Student: How does a nanobody grip a site where greasy leucines and alanines sit among polar glutamines and a serine, spread mostly over helix and loops? That is the problem posed by the UPF0102 protein HY57_06260 from Xanthomonadales.

Target: MRAAGAAFEQRACVELQRAGFVLLDRNYTTRYGELDLVMLEGDTVVFVEVRHRLHASHGGAAASVTASKQARLVAAAQLWLSTHPKHAQHACRFDVVSYDGAGANARMAHWRHAFESC

Starting nanobody: EVQLVESGGGLVQPGGSLRLSCAASGFTISSYLMAWYRQAPGKGRELVAGILTSGGTHYADSVKGRFTISRDNAKNTLYLQMNSLRPEDTAVYYCAAIGLRLGSGSGYAHWGQGTLVTVSS

Predicted starting complex, target first:
């Protein structure tokens, strides 16, 4: 699985802000996991994973997150909420923003509710 | 319904030790980041220690090396061992369960009532 570079993370942040999301945090890193973007949409905290692929994904693969990666995202999200308790009462979700293709012409897709925590 | 009940607080001399307990009911603590927070008078609530579902731990810098968070999943109970206590540790200590509520709706965190720890100068 290939993580997006800083340029694609910045593009995602800008596109989500244009869509009315508010940036809460970015590049939150712990030894238990990492969060690319933490955004607020209305009253919902949205943890955004940004991904880039040179070739278009088939089926739902662009939004697919392995069980191992999901566990790390959940751990990082829980830790983030524990250090930001004013947001711990908000509903939350995990989204994926994928970029397919090369450079400035990469196509963006925003996958809401990309996976659910057990 | 969810309950978190703290116990073990009290008055202790500087350098002393206390062990806090937090009994959980209505949910399984192994599915949550379990945490201890504290709030001194006139200050905001701060994270003291957390234990992730994986068992990994996280500590505030001010307590590293002195406090140990642990849990007993079979007893559904969270603990905080506090050693080498200082007057600055005086606060109400709260047990919390930090979960994720996916989808639209209310957020999801559960708090206990708090237990007072006073470290006399």
């Amino acid at each position: 699985m290939r993580a997006a570079g800083a340029a694609f993370e910045q593009r995602a942040c800008v596109e989500l802000q244009r869509a009315g999301f508010v940036l809460l945090d970015r590049n939150y890193t712990t030894r238990y996991g990492e969060l690319d973007l933490v955004m607020l949409e209305g009253d919902t905290v949205v943890f955004v994973e940004v991904r880039h692929r040179l070739h278009a994904s088939h089926g739902g693969a662009a939004a697919s997150v392995t069980a191992s990666k999901q566990a790390r995202l959940v751990a990082a999200a829980q830790l983030w909420l524990s250090t930001h308790p004013k947001h711990a009462q908000h509903a939350c979700r995990f989204d994926v923003v994928s970029y397919d293709g090369a450079g400035a012409n990469a196509r963006m897709a925003h996958w809401r509710h990309a996976f659910e925590s057990c | 319904e969810v309950q978190l009940v703290e116990s073990g607080g009290g008055l202790v001399q500087p350098g002393g030790s206390l062990r806090l307990s937090c009994a959980a009911s209505g949910f399984t603590i192994s599915s949550y980041l379990m945490a201890w927070y504290r709030q001194a008078p006139g200050k905001g609530r701060e994270l003291v220690a957390g234990i992730l579902t994986s068992g990994g731990t996280h500590y505030a810098d001010s307590v590293k090396g002195r406090f140990t968070i642990s849990r007993d999943n079979a007893k559904n109970t969270l603990y905080l061992q506090m050693n080498s206590l200082r007057p600055e540790d005086t606060a109400v200590y709260y047990c919390a369960a930090i979960g994720l509520r996916l989808g639209s709706g209310s957020g999801y965190a559960h708090w206990g009532q708090g237990t007072l720890v006073t470290v006399s100068s």

Tutor: It has to cover nonpolar surface without stranding polar groups, and the starting design has no convincing docking position. Every structure and binding effect here is computed, not measured. Numbering is sequential along each chain, with no antibody scheme.

Student: In the first round, is S54F+Y108A bad news for binding?

Tutor: No, good news: predicted binding rises, and this becomes the running best. A credible pose appears, with F54 in CDR2 against target Y32 and A75, while A108 in CDR3 grazes target Q89. A phenyl ring plausibly suits that tyrosine and alanine patch, but neither mutation can be credited alone.

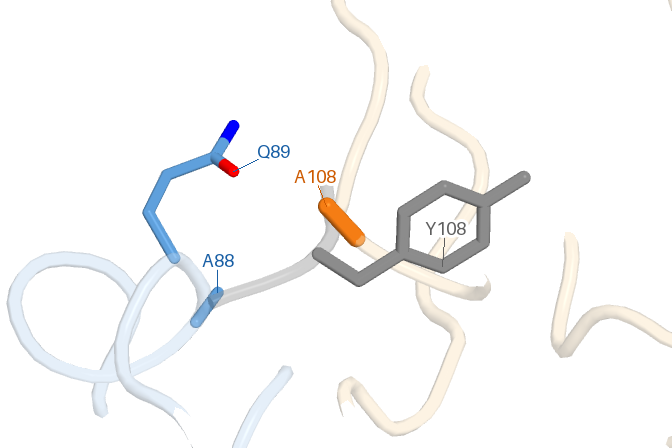
Y108A beside target A88 and Q89, with the old side chain gray, the new one orange and target residues blue. Only one of the repeated predictions is pictured each time, with dashes for its possible hydrogen bonds; the discussion ignores those that don't recur across predictions.

Student: Will the target be bound less tightly after L100I?

Tutor: Yes, less tightly, by prediction. In CDR3, L100 nestles among target V74, A77, Q78, C92 and F94. Isoleucine keeps only A77 and Q78, and binder R101 loses its hold on target Q89 and H90. Branching nearer the backbone probably fits this pocket less well.

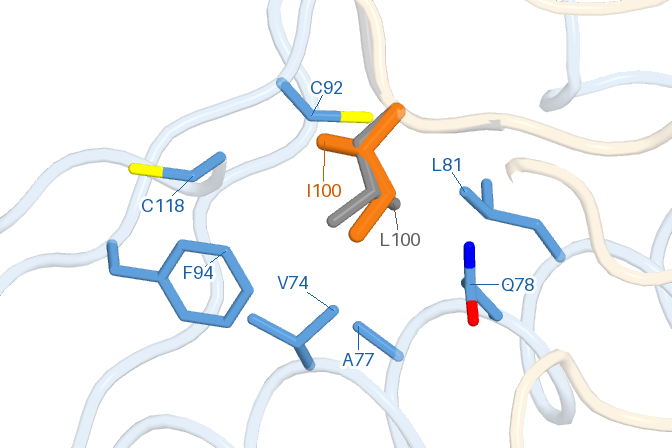
L100I among target V74, A77, Q78, L81, C92 and F94.

Student: In which direction does L100F push binding?

Tutor: Sharply downward, in the model. Leucine's pocket contacts give way to no reliable pose at all, perhaps because the phenyl ring is too bulky there.

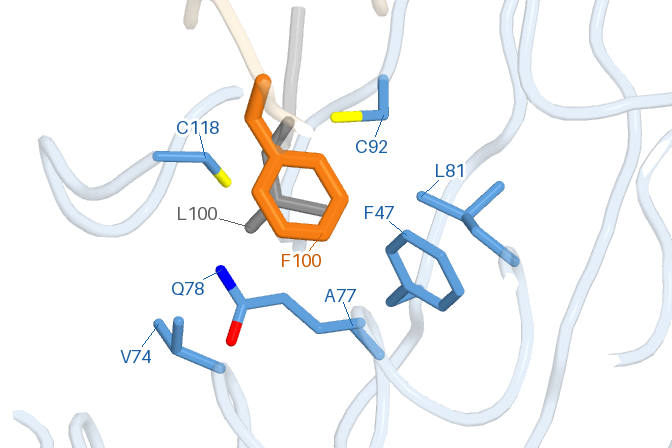
L100F among target F47, V74, A77, Q78, L81 and C92.

Student: Is L100S likely to make the binder stickier?

Tutor: No, it is predicted to be less sticky. Serine makes no lasting contact, presumably being too short and polar for the pocket. Binder L47 and R101 gain target S82 and C118, respectively, but R101 loses target Q89 and H90, and binder L33 loses target L79.

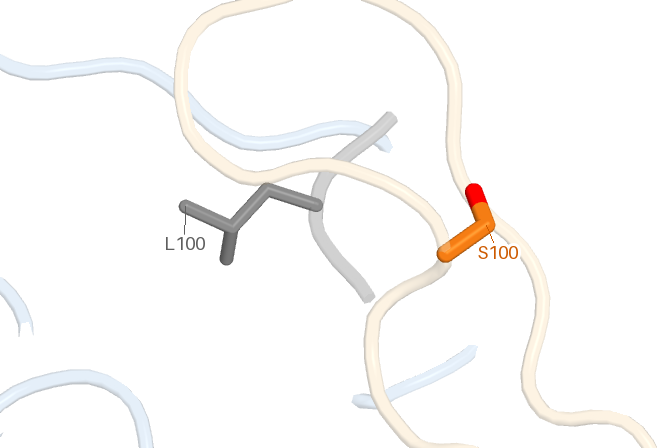
L100S, with the old binder laid onto the new pose.

Student: Does R101S leave binding better or worse than the running best?

Tutor: Worse, as computed. This CDR3 arginine hydrogen-bonds to the backbone of target Q89 and lies along H90 and A91. Serine retains only the backbone-to-backbone bond with target C92, so arginine's reach seems useful in this pose.

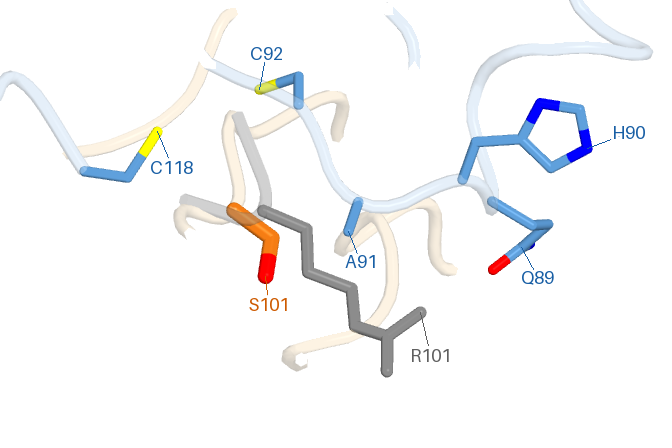
R101S near target Q89, H90, A91 and C92.

Student: Does binding rise after L33A?

Tutor: Yes, predicted binding rises, and L33A joins the running best. In CDR1, leucine touches target Q78, L79 and S82, whereas alanine touches only Q78. However, binder Y37 gains target P85, binder L52 meets target Q78, and the backbone of binder T53 hydrogen-bonds to that glutamine. Less bulk may let these neighbours settle against the target.

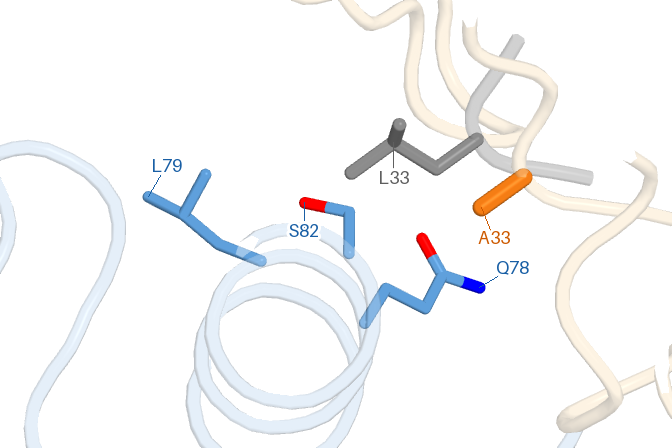
L33A facing target Q78, L79 and S82.

Student: Is T57Y bad news, then?

Tutor: Yes, modelled binding suffers. The backbone of T57, in CDR2, hydrogen-bonds to target R31 and Y32. With tyrosine only the Y32 bond survives, possibly because the ring displaces the loop.

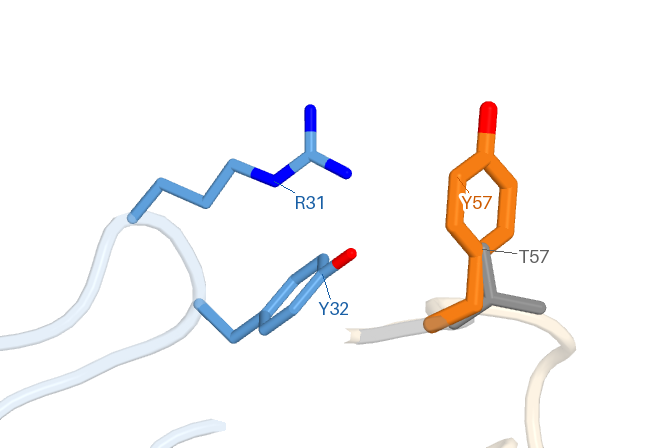
T57Y beside target R31 and Y32.

Student: Will the target be held less tightly after A33F?

Tutor: Yes, far less tightly, by prediction. Phenylalanine adds target L79 and S82 to alanine's Q78 contact, but binder Y37 loses target P85, and binder T53 loses its hydrogen bonds to target Q78. The ring seems to prop the surfaces apart.

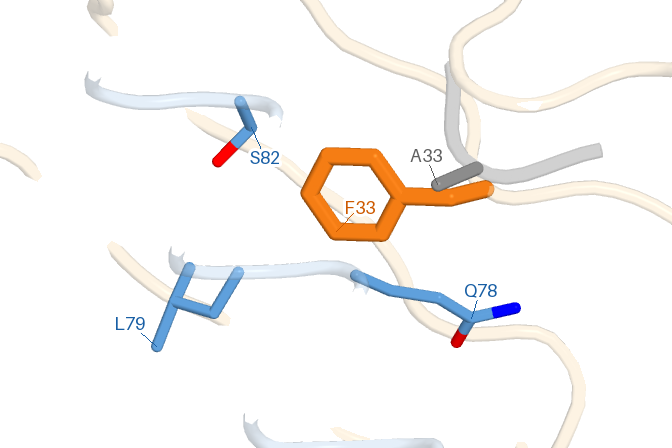
A33F facing target Q78, L79 and S82.

Student: Which way does I98F push binding?

Tutor: Downward, as modelled. I98 in CDR3 rests on target L81, S82 and A88, and phenylalanine loses L81. A branched aliphatic chain probably meshes with that leucine better than a flat ring does.

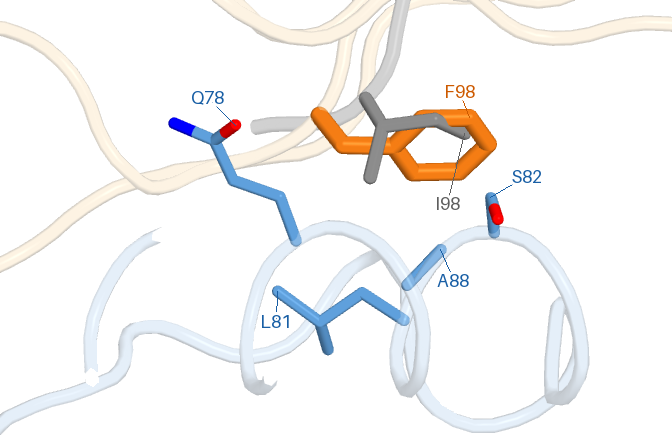
I98F near target Q78, L81, S82 and A88.

Student: Should G56N make the binder stickier?

Tutor: No, it is expected to be less sticky. G56 in CDR2 only brushes target Y32, while asparagine presses against it. That added contact doesn't explain the decline, though the loop may need glycine's flexibility.

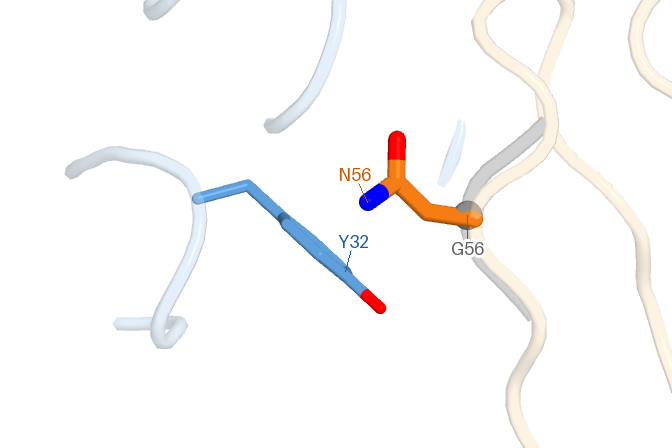
G56N beside target Y32.

Student: Tell me whether L52T binds better or worse than the running best.

Tutor: Far worse, in the prediction. L52 in CDR2 bridges target Y32, A75 and Q78, whereas threonine hardly reaches even Q78. Spanning the target's loop and helix apparently takes a longer nonpolar side chain.

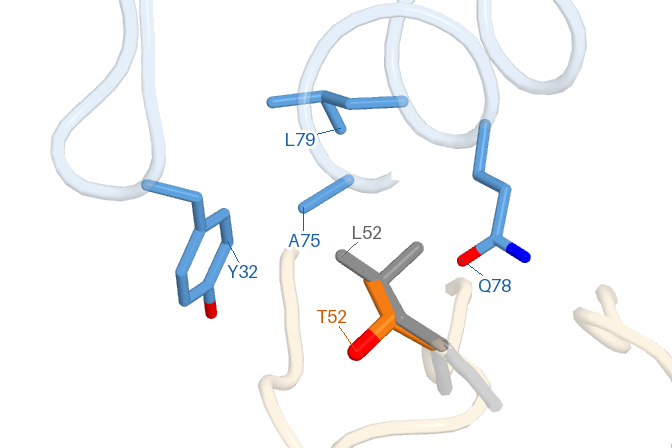
L52T among target Y32, A75, Q78 and L79.

Student: Does binding go up after L100H?

Tutor: Yes, computed binding rises, and L100H is carried forward. Histidine gives up leucine's pocket around target V74 and F94 and merely skims Q89 and H90. The pose shifts, with binder A96 gaining target Q89 and binder T57 losing its bond to target Y32. These contacts don't readily explain the gain, but filling the pocket appears optional.

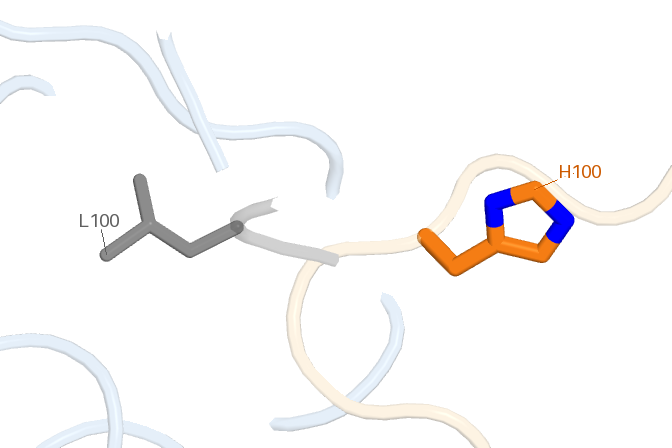
L100H, with the old binder superimposed on the new pose.

Student: Does A35P spell bad news for binding?

Tutor: Yes, predicted binding suffers. Either residue at this CDR1 position just grazes target S82, but the pose moves. Binder H58 and I98 lose target S82, and binder A96 loses target Q89. Binder T57 regains target Y32 and binder L102 reaches target C92 and S117, apparently without compensating. Proline may distort the supporting backbone.

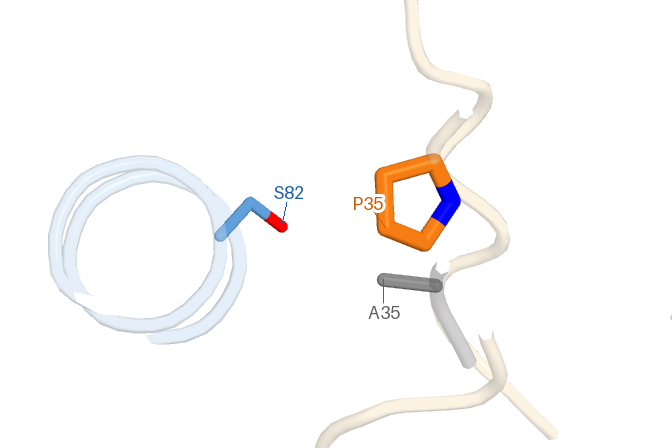
A35P beside target S82.

Student: Will the grip loosen after G56M+A97D?

Tutor: Yes, greatly, by prediction. Beforehand, binder G56 lightly touches target Y32, and A97 in CDR3 skims target A88 and Q89. Afterward there is no dependable pose. Added bulk or a buried charge could be responsible, but this round cannot separate them.

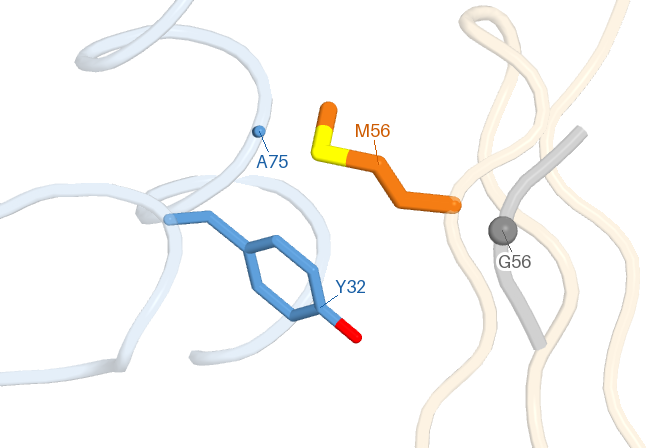
G56M near target Y32 and A75.

Student: Where does A108N push binding?

Tutor: Nowhere; modelled binding stays about level, and the running best keeps alanine. Neither residue at this CDR3 position has a stable target contact, which probably explains the indifference.

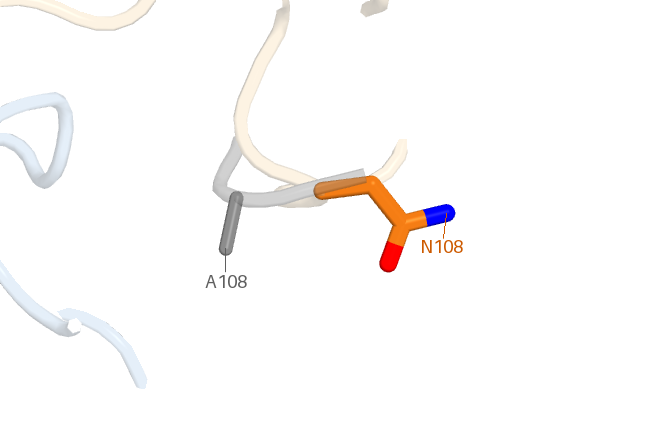
A108N, with the old binder overlaid on the new pose.

Student: Is T53I likely to add stickiness?

Tutor: No, the binder is predicted to be less sticky. Isoleucine keeps this CDR2 position's packing and backbone bond with target Q78, but lacks the hydroxyl for threonine's other hydrogen bond to it, a plausible cost. The pose also shifts: binder Y37, A96 and G99 lose contacts with target S82, Q89 and A88, respectively, while binder T57 and W111 gain target Y32 and P85.

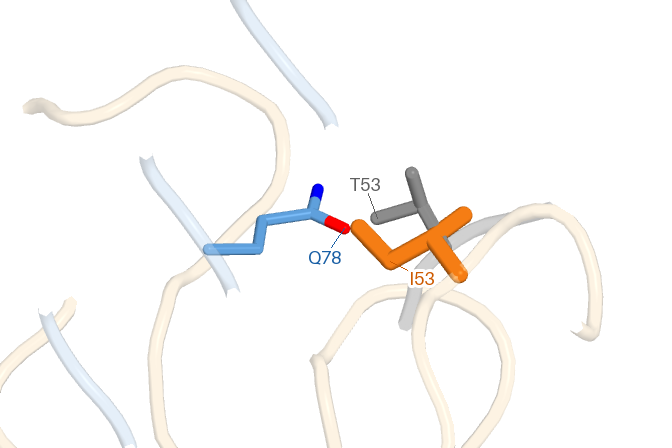
T53I beside target Q78.

Student: Does Y32N in the binder leave it better or worse than the running best?

Tutor: Neither; computed binding looks about equal, and tyrosine stays. This CDR1 position makes no persistent target contact with either side chain.

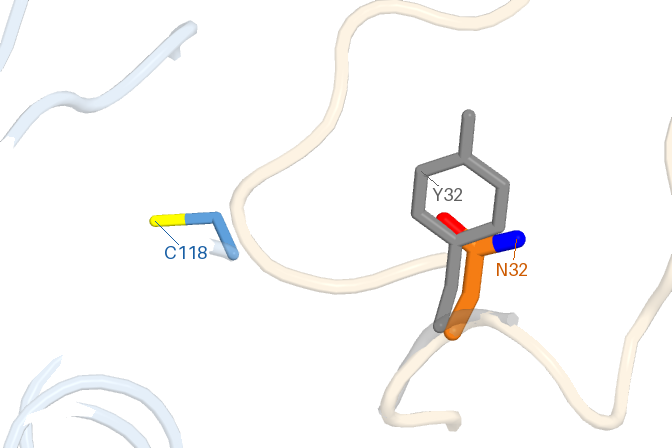
Binder Y32N with target C118.

Student: Determine whether binding rises after A33Q+T53I.

Tutor: No, predicted binding falls steeply. Binder A33 and T53 both engage target Q78, and the double mutant has no trustworthy pose. Since T53I alone does less harm, glutamine probably adds crowding at position 33.

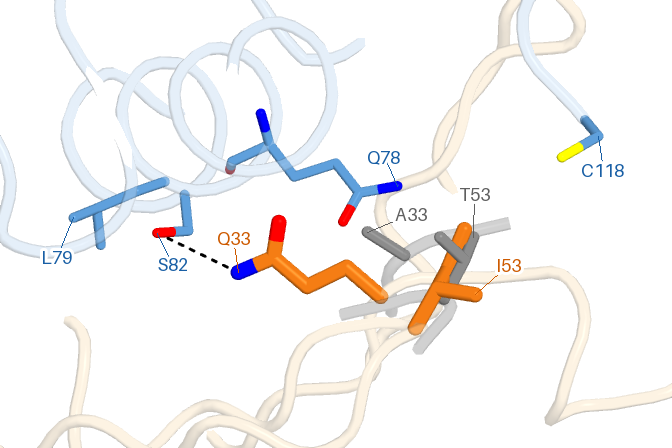
A33Q+T53I near target Q78, L79, S82 and C118.

Student: Which design comes out best overall?

Tutor: The one carrying L33A+S54F+L100H+Y108A. It has a confidently modelled interface and is predicted to bind far better than the start.

Its sequence: EVQLVESGGGLVQPGGSLRLSCAASGFTISSYAMAWYRQAPGKGRELVAGILTFGGTHYADSVKGRFTISRDNAKNTLYLQMNSLRPEDTAVYYCAAIGHRLGSGSGAAHWGQGTLVTVSS

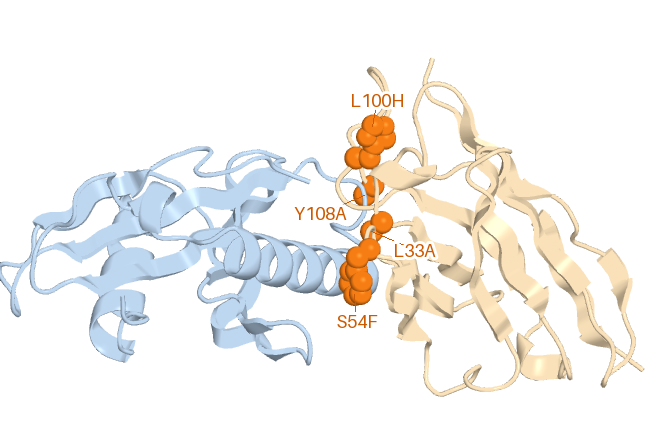
The whole final complex, with the target pale blue, the binder pale orange and side chains that differ from the start as orange spheres.

Student: So what does this target want from a binder?

Tutor: The predictions favor sizeable nonpolar side chains, binder L52 and F54, over target Y32 and A75, although F54 is never tested alone. At target Q78 they favor a small binder residue, A33, and a hydrogen-bonding one, T53. Aliphatic binder I98 covers target L81 and S82, while binder Y37, L47 and H58 surround that serine, with the tyrosine and histidine supplying hydrogen bonds. The backbones of binder T57 and G99 bond to target R31 and A88, and binder A96 meets target Q89.

At binder position 100, histidine fares best for unclear reasons, ahead of leucine, with isoleucine, serine and especially phenylalanine behind. The predictions discourage bulk at binder 33, proline at 35, aromatic rings at 57 or 98, shortening L52 or R101, and replacing G56. Above all, they favor side chains that leave their neighbours room to reach the target.